Antibody Fv design against a bacterial DUF3253 domain-containing protein

Let us begin with a proline, the very last residue of our target, a bacterial DUF3253 domain-containing protein. Both chains of the starting antibody gathered around its rigid ring. Every structure and outcome here was computed rather than measured, so each verdict on binding is a prediction from a modelled interface.

Target: MKPSRRQIERTLLALAAERGSDKTFCPSEAARRLAPHAWRECMPQIRGAAIRLVAAGKLRCAQRGREVDPTDARGPLRFSIPLP

Starting design: VH: EVQLQESGPSLVKPSQTLSLTCSVTGDSIDFLPLSWIRKFPGNKLEYMGYILFNGNTYYHPSLKSRISITRDTSKNQYYLQLNSVTTEDTATYYCASLGMYVWGAGTTVTVSS VL: DIVLTQSPATLSVTPGDSVSLSCRASQSVKDRLHWYQQKSHESPRLLIKYASTLESGIPSRFSGSGSGTDFTLSINSVETEDFGMYFCQQPYKSPLTFGGGTKLEIK

Computed backbone of the complex, before any changes:
């Protein structure tokens, strides 16, 4: 049974809160929590949810320490809670 | 669309506790961390603190001994409690999303005898 | 504490003028500097995040630049709706702080 959109969002936000404002996580960490045996197959869903959370102001997305729009970025992305 | 609304008393006496509520509509606070900010007379802003959806908090160091930010997920509300107020706590109090991209309308609290 | 010093305190302009507002940090905040607008009887509104990223829904006449300690908010061709208070804010180090503000008013 594949994870729901709400389960994915809750997992991403839980990771963000665990890491706090000065650390980041990559989306594969959420995928491995939700589907440890098929996490690569979940990556498009995880990335889509993370993009929606960034658009909603609930996550920050960065590459090499700089904020980026995850819809435009290529390569590895890092997520964190938004800086207040 | 997320909306935030502060509520609470407009007048509090010195030495009492200021208690404010932030009511959230348009999203569950399970998915929305929250900030409290105040604006003093003279247009000075102070970031008071935040609460994350896992309950972890940050408080401004000057307020740490008297501030508490809490929530009730069943009511979809956040709370601010500020103990032992003085006239210097007179301000307009705002709740806002953590990234401060959406703000409540603000509520003015006067601390006076 | 990181002190954010905004200048000028008041800026009087005619609609159509282009202006720049300064925010200077007492120590480096890297790019972690946000700009807010607050008009009379309204709540603050986020304009610019991370020094130069325009918030969604903010008109393109607003722009931000700078890094480290010196930051600028620019408004190209001020409109009548732009008058009000402007604040910078740093989320880099505790305590999280705002600047003292610049009042943009009609000449």

I will mark heavy-chain residues H: and light-chain residues L:, leave target residues bare, and number each chain sequentially. That proline, P84, ended a nonpolar tail running from I81. The site also included a helix bearing R6, R10, L13 and A17, and the basic residues K58 and R60. Each candidate was made from the best design so far, which I will call the working design.

(1) The first change was L:P91M, at a proline that lay against L83 and P84. Predicted binding stayed about level, and the proline was kept. Methionine held L83 but lost P84, while nearby heavy-chain contacts rearranged, so gains and losses may have cancelled.

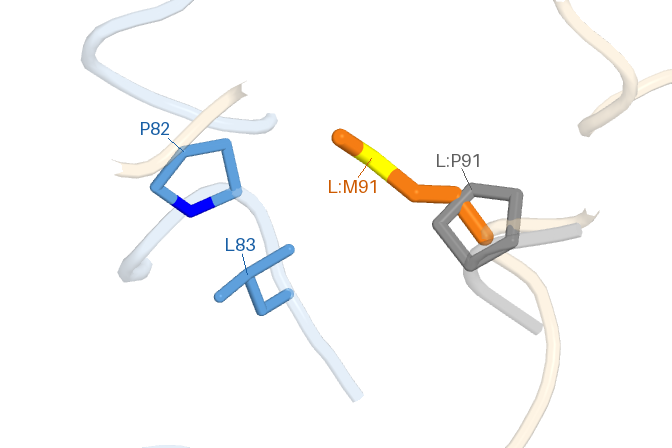
L:P91M near P82 and L83, with the old side chain gray, the new one orange and target residues blue. Throughout, dashed lines are the polar contacts of just the one model drawn; a bond that most other predictions lack is treated as absent in the text.

(2) Next came H:F53Y, where phenylalanine had touched only L13. This was predicted to improve binding and entered the working design. Tyrosine also reached A16, A17 and I81 and hydrogen-bonded to the K58 backbone, while H:F31 lost its own bond there. The added hydroxyl probably anchored the ring against this nonpolar patch.

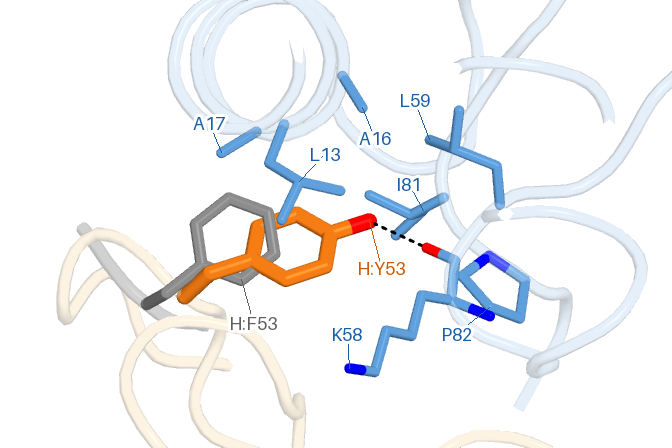
H:F53Y among L13, A16, A17, K58 and I81.

(3) This candidate combined H:F31M and H:L98F. The phenylalanine had rested on E9, R10, L13 and K58, the leucine on I81, P82 and P84. The pair was predicted to improve binding, and both were carried forward. Methionine kept only E9 and L13, whereas H:F98 added L83. Broader coverage of the tail may have helped, though neither change was tested alone.

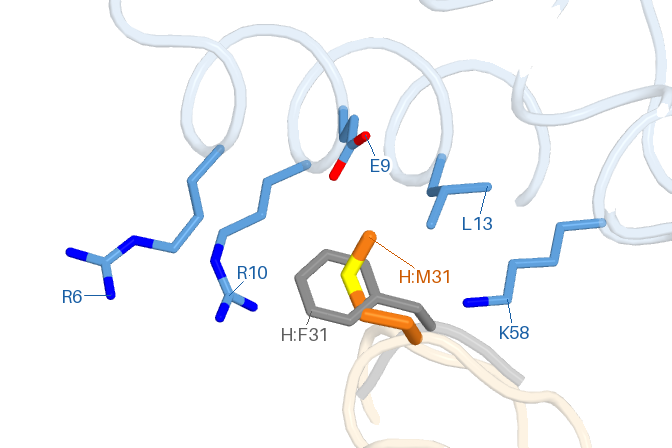
H:F31M beside E9, R10, L13 and K58.

(4) Now consider H:Y50K with H:Y101A. The first tyrosine had leaned on P84, and the second had hydrogen-bonded to the L83 backbone. Together the changes were predicted to impair binding severely and were dropped. No reliable pose emerged, so the loss of two holds on the tail was only a plausible cause.

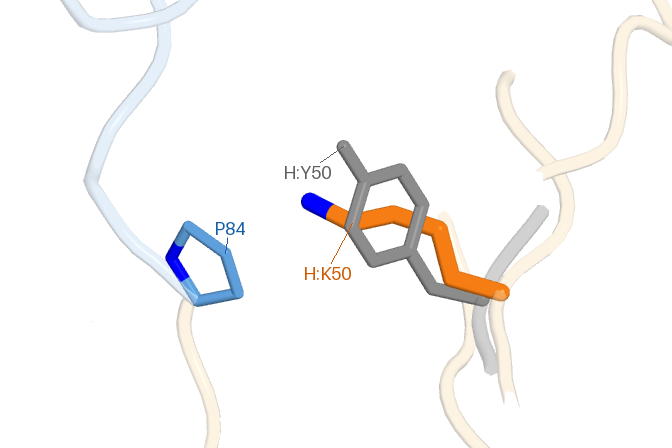
H:Y50K near P84, overlaid on the earlier pose.

(5) H:Y50I alone replaced the same ring beside P84. It too was predicted to impair binding greatly, and tyrosine stayed. The complex could not be placed with confidence, but a nonpolar side chain was apparently not enough. Proline often sits well against an aromatic face, which isoleucine lacks.

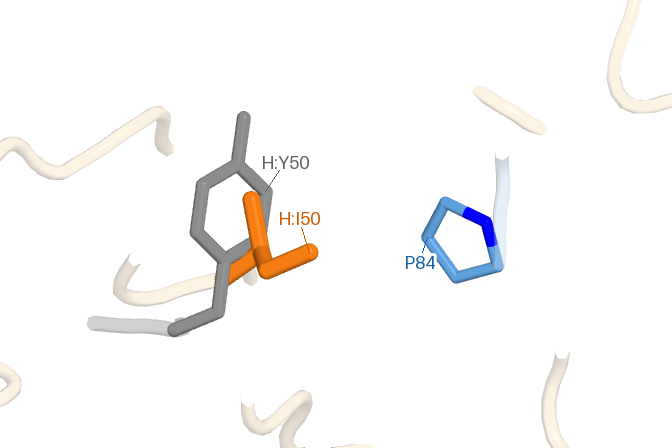
H:Y50I next to P84.

(6) With H:M100L, the residue replaced was a methionine touching G57. Predicted binding hardly moved, so the working design stood. Leucine preserved that contact, which may have sufficed, although a few others disappeared, including the salt bridge from H:D30 to R10.

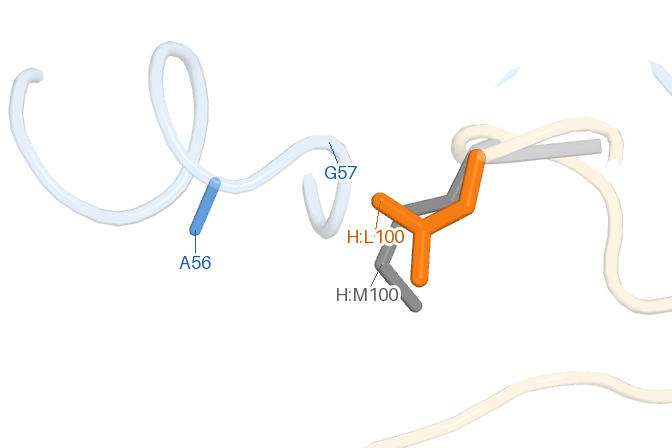
H:M100L beside A56 and G57.

(7) H:Y50Q arrived with L:R32N. The tyrosine had contacted P84; the arginine had paired with D22, touched L83 and sat near the similarly charged R60. The candidate was predicted to impair binding sharply and was set aside. The pose shifted, glutamine only grazed P84, asparagine only grazed R60, and H:F98 lost much of the tail. Removing the ring could have been enough to explain this.

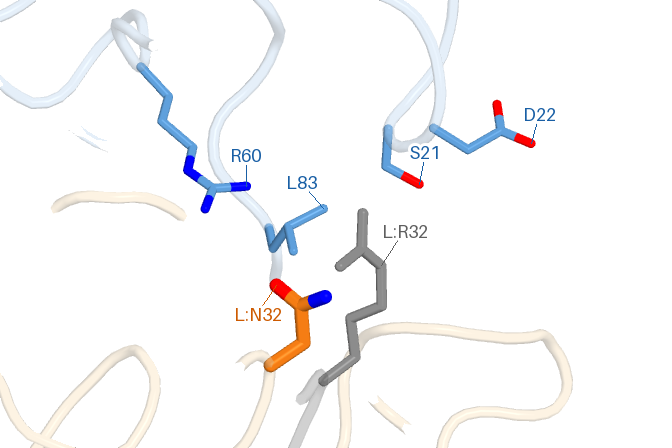
L:R32N with D22, R60 and L83.

(8) On the light chain, L:Y50F removed the hydroxyl from a tyrosine that lay against R60 and L83 and hydrogen-bonded to the L83 backbone. The change was predicted to impair binding heavily and was rejected. There was no trustworthy pose to inspect, but since the ring remained, the missing hydrogen bond was the likely cause.

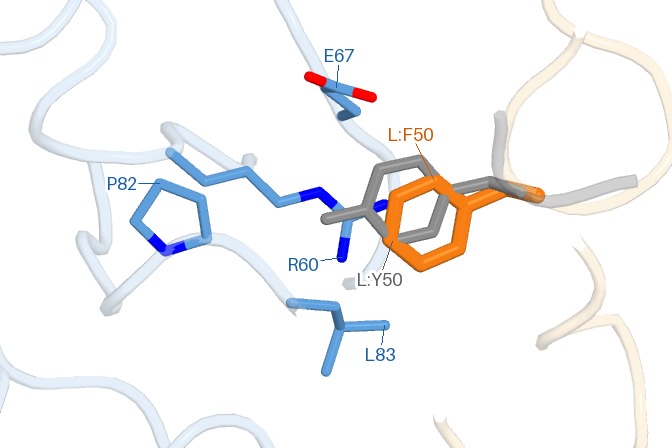
L:Y50F overlaid on the earlier pose, near R60, E67 and L83.

(9) Then came H:Y53F and H:N54Y. The tyrosine had touched L13, A17 and I81 and bonded to the K58 backbone; the asparagine had just brushed A17. Predicted to impair binding badly, the pair was discarded. Its pose was uncertain. Undoing the earlier tyrosine gain probably hurt, and bulk next door may have added to the cost.

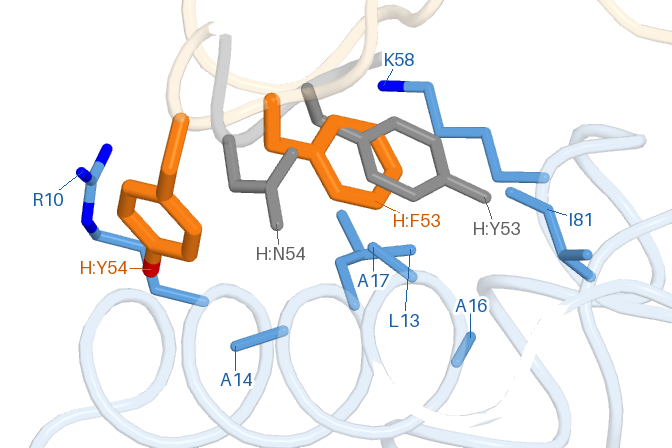
H:Y53F and H:N54Y around L13, A17, K58 and I81.

(10) H:N54W was paired with L:Y92S. The asparagine had skimmed A17, while the tyrosine had no lasting target contact. These changes were predicted to impair binding greatly, and neither was kept. Tryptophan reached A14, serine made no steady contact, and H:F98 lost P82 and L83. The large ring may have disturbed the fit, though an indirect effect of serine remained possible.

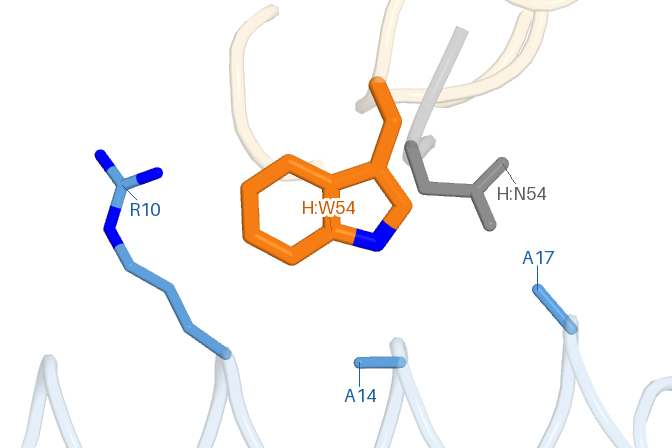
H:N54W near R10, A14 and A17.

(11) H:Y50L and H:N54I replaced the ring on P84 and the asparagine at the edge of A17. The prediction was that they would impair binding severely, so the working design held. No dependable pose was found, but the outcome matched every other removal of H:Y50, leaving isoleucine's share unknown.

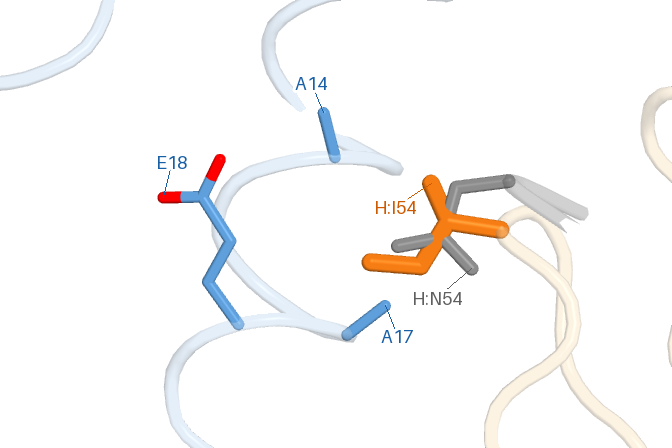
H:N54I beside A14, A17 and E18.

(12) Take next H:M100I with L:R32K. Methionine had touched G57, and arginine had bridged to D22 and contacted L83, close to R60. This candidate was predicted to improve binding and became the working design. Isoleucine only brushed A56 and G57; lysine kept L83, remained near R60 and lost the salt bridge. The contacts did not explain the gain.

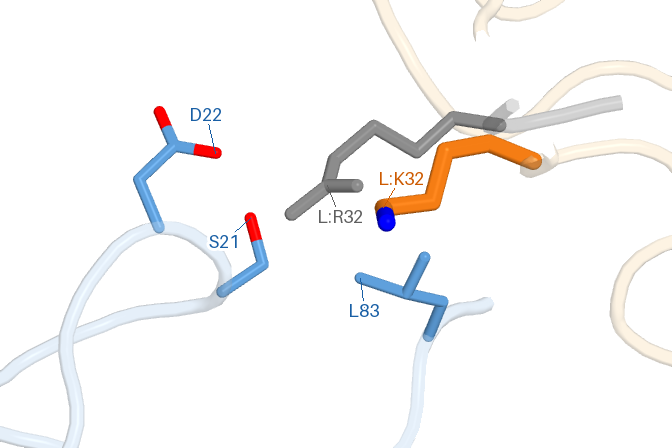
L:R32K with S21, D22 and L83.

(13) H:I100L exchanged that isoleucine, in faint contact with A56 and G57, for its isomer. It was predicted to impair binding, and isoleucine remained. Leucine actually touched both residues more fully, but H:D30 lost its salt bridge to R6. Since leucine had earlier matched methionine, isoleucine's branching near the backbone may have suited this loop better than either.

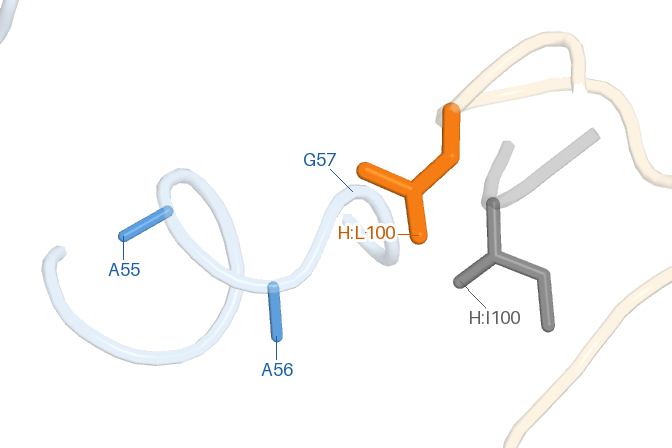
H:I100L near A55, A56 and G57.

(14) H:P33I and H:F98N altered a proline with no steady target contact and the ring covering P82, L83 and P84. The combination was predicted to impair binding and was not adopted. Isoleucine gained I81, but asparagine held only P84, and H:Y101 lost its bond to L83. Losses along the tail seemingly outweighed gains elsewhere.

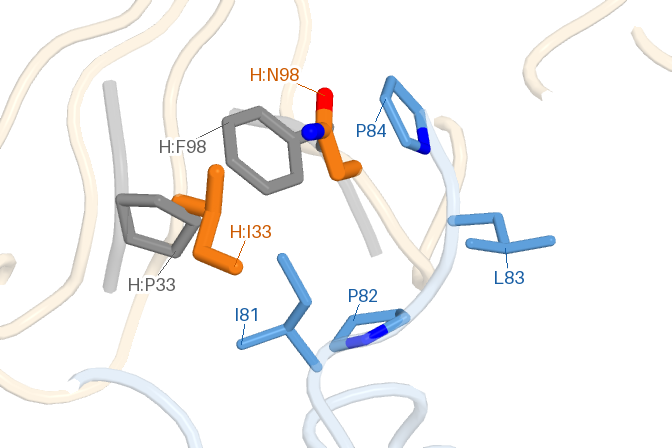
H:F98N and H:P33I along I81, P82, L83 and P84.

(15) H:S28D and L:T53I changed residues that scarcely reached R6 and E67, respectively. Binding was predicted to stay much the same, and neither was retained. Aspartate formed a salt bridge with R6, and isoleucine settled against E67. However, H:D30 lost its own bridge to R6, so one charge pair probably just replaced another.

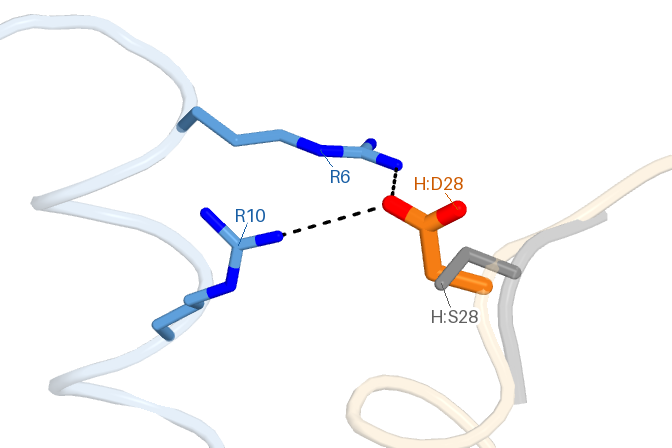
H:S28D near R6 and R10.

(16) H:G99L was combined with L:T53I. The glycine had lightly touched G57 and P82, the threonine E67. This pairing was predicted to impair binding strongly and was dropped. Leucine met K58 and P82, and isoleucine hardly reached E67. Meanwhile H:D27 lost its bridge to K58, and H:F98 and H:Y101 released L83. Because L:T53I had been tolerated in another pairing, crowding by leucine was the likelier cause.

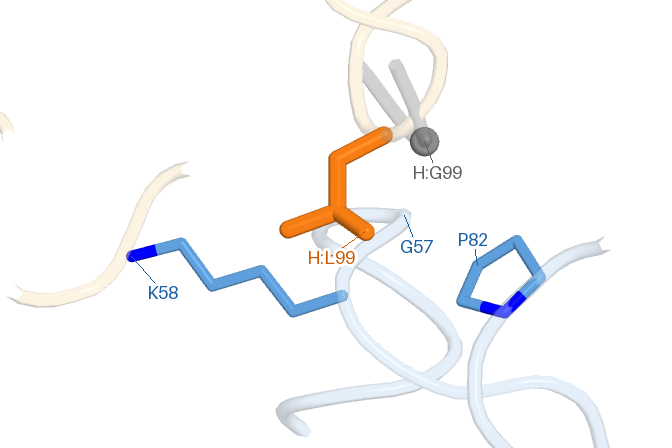
H:G99L among G57, K58 and P82.

(17) H:M31A and H:F98R replaced the methionine on E9 and L13 and the ring on P82, L83 and P84. They were predicted to impair binding by a wide margin and were left out. Alanine touched K58 instead, while arginine kept L83 and P84 and bonded to the P82 backbone. H:D30 lost its bridges to R6 and R10, and H:L52 lost A17, suggesting a loosened hold on the helix that either change could have caused.

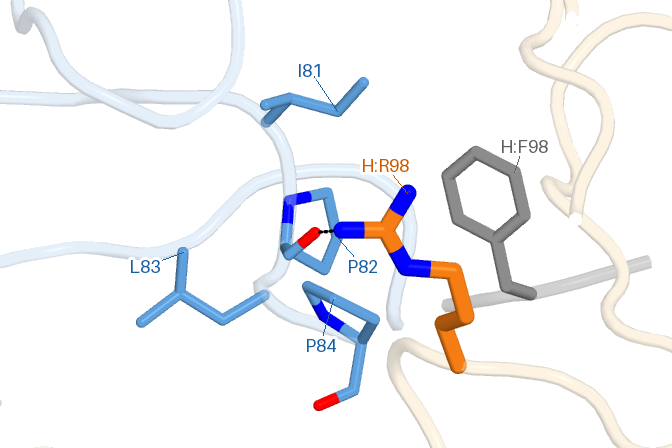
H:F98R alongside I81, P82, L83 and P84.

The best design overall was therefore candidate 12, carrying H:F31M, H:F53Y, H:L98F, H:M100I and L:R32K. It was predicted to bind far better than the start, with a confidently modelled interface.

Final design: VH: EVQLQESGPSLVKPSQTLSLTCSVTGDSIDMLPLSWIRKFPGNKLEYMGYILYNGNTYYHPSLKSRISITRDTSKNQYYLQLNSVTTEDTATYYCASFGIYVWGAGTTVTVSS VL: DIVLTQSPATLSVTPGDSVSLSCRASQSVKDKLHWYQQKSHESPRLLIKYASTLESGIPSRFSGSGSGTDFTLSINSVETEDFGMYFCQQPYKSPLTFGGGTKLEIK

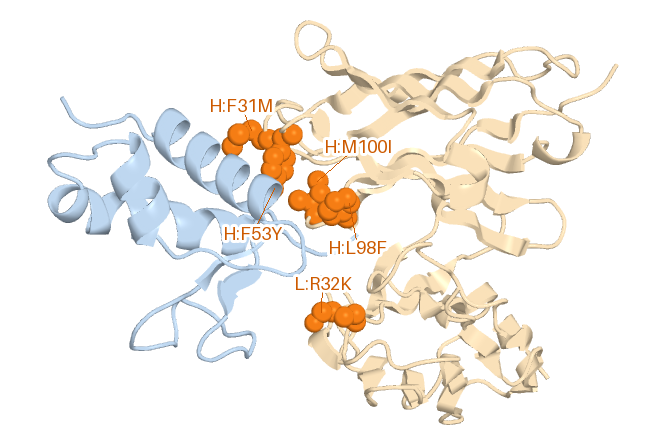
The final complex, with the target pale blue, the binder pale orange and side chains that differ from the start as orange spheres.

So what did this target want? Above all, the predictions favored aromatic rings around its tail: H:Y50 on P84, H:F98 across P82 to P84, and L:Y50 with its hydroxyl bonded to R60 and the L83 backbone. H:Y101, L:H34 and L:Q89 supplied further hydrogen bonds to the tail's backbone. On the helix, they favored tyrosine at H:53 over L13 and A17, with H:M31 alongside. The acidic H:D27 met K58, H:D30 met R6 and R10, and isoleucine was preferred to leucine at H:100.

The predictions argued against removing the ring at H:50 or the hydroxyl at L:50. Less certainly, since these changes came in pairs, they also disfavored polar side chains at H:98 and bulky replacements for H:N54 or H:G99.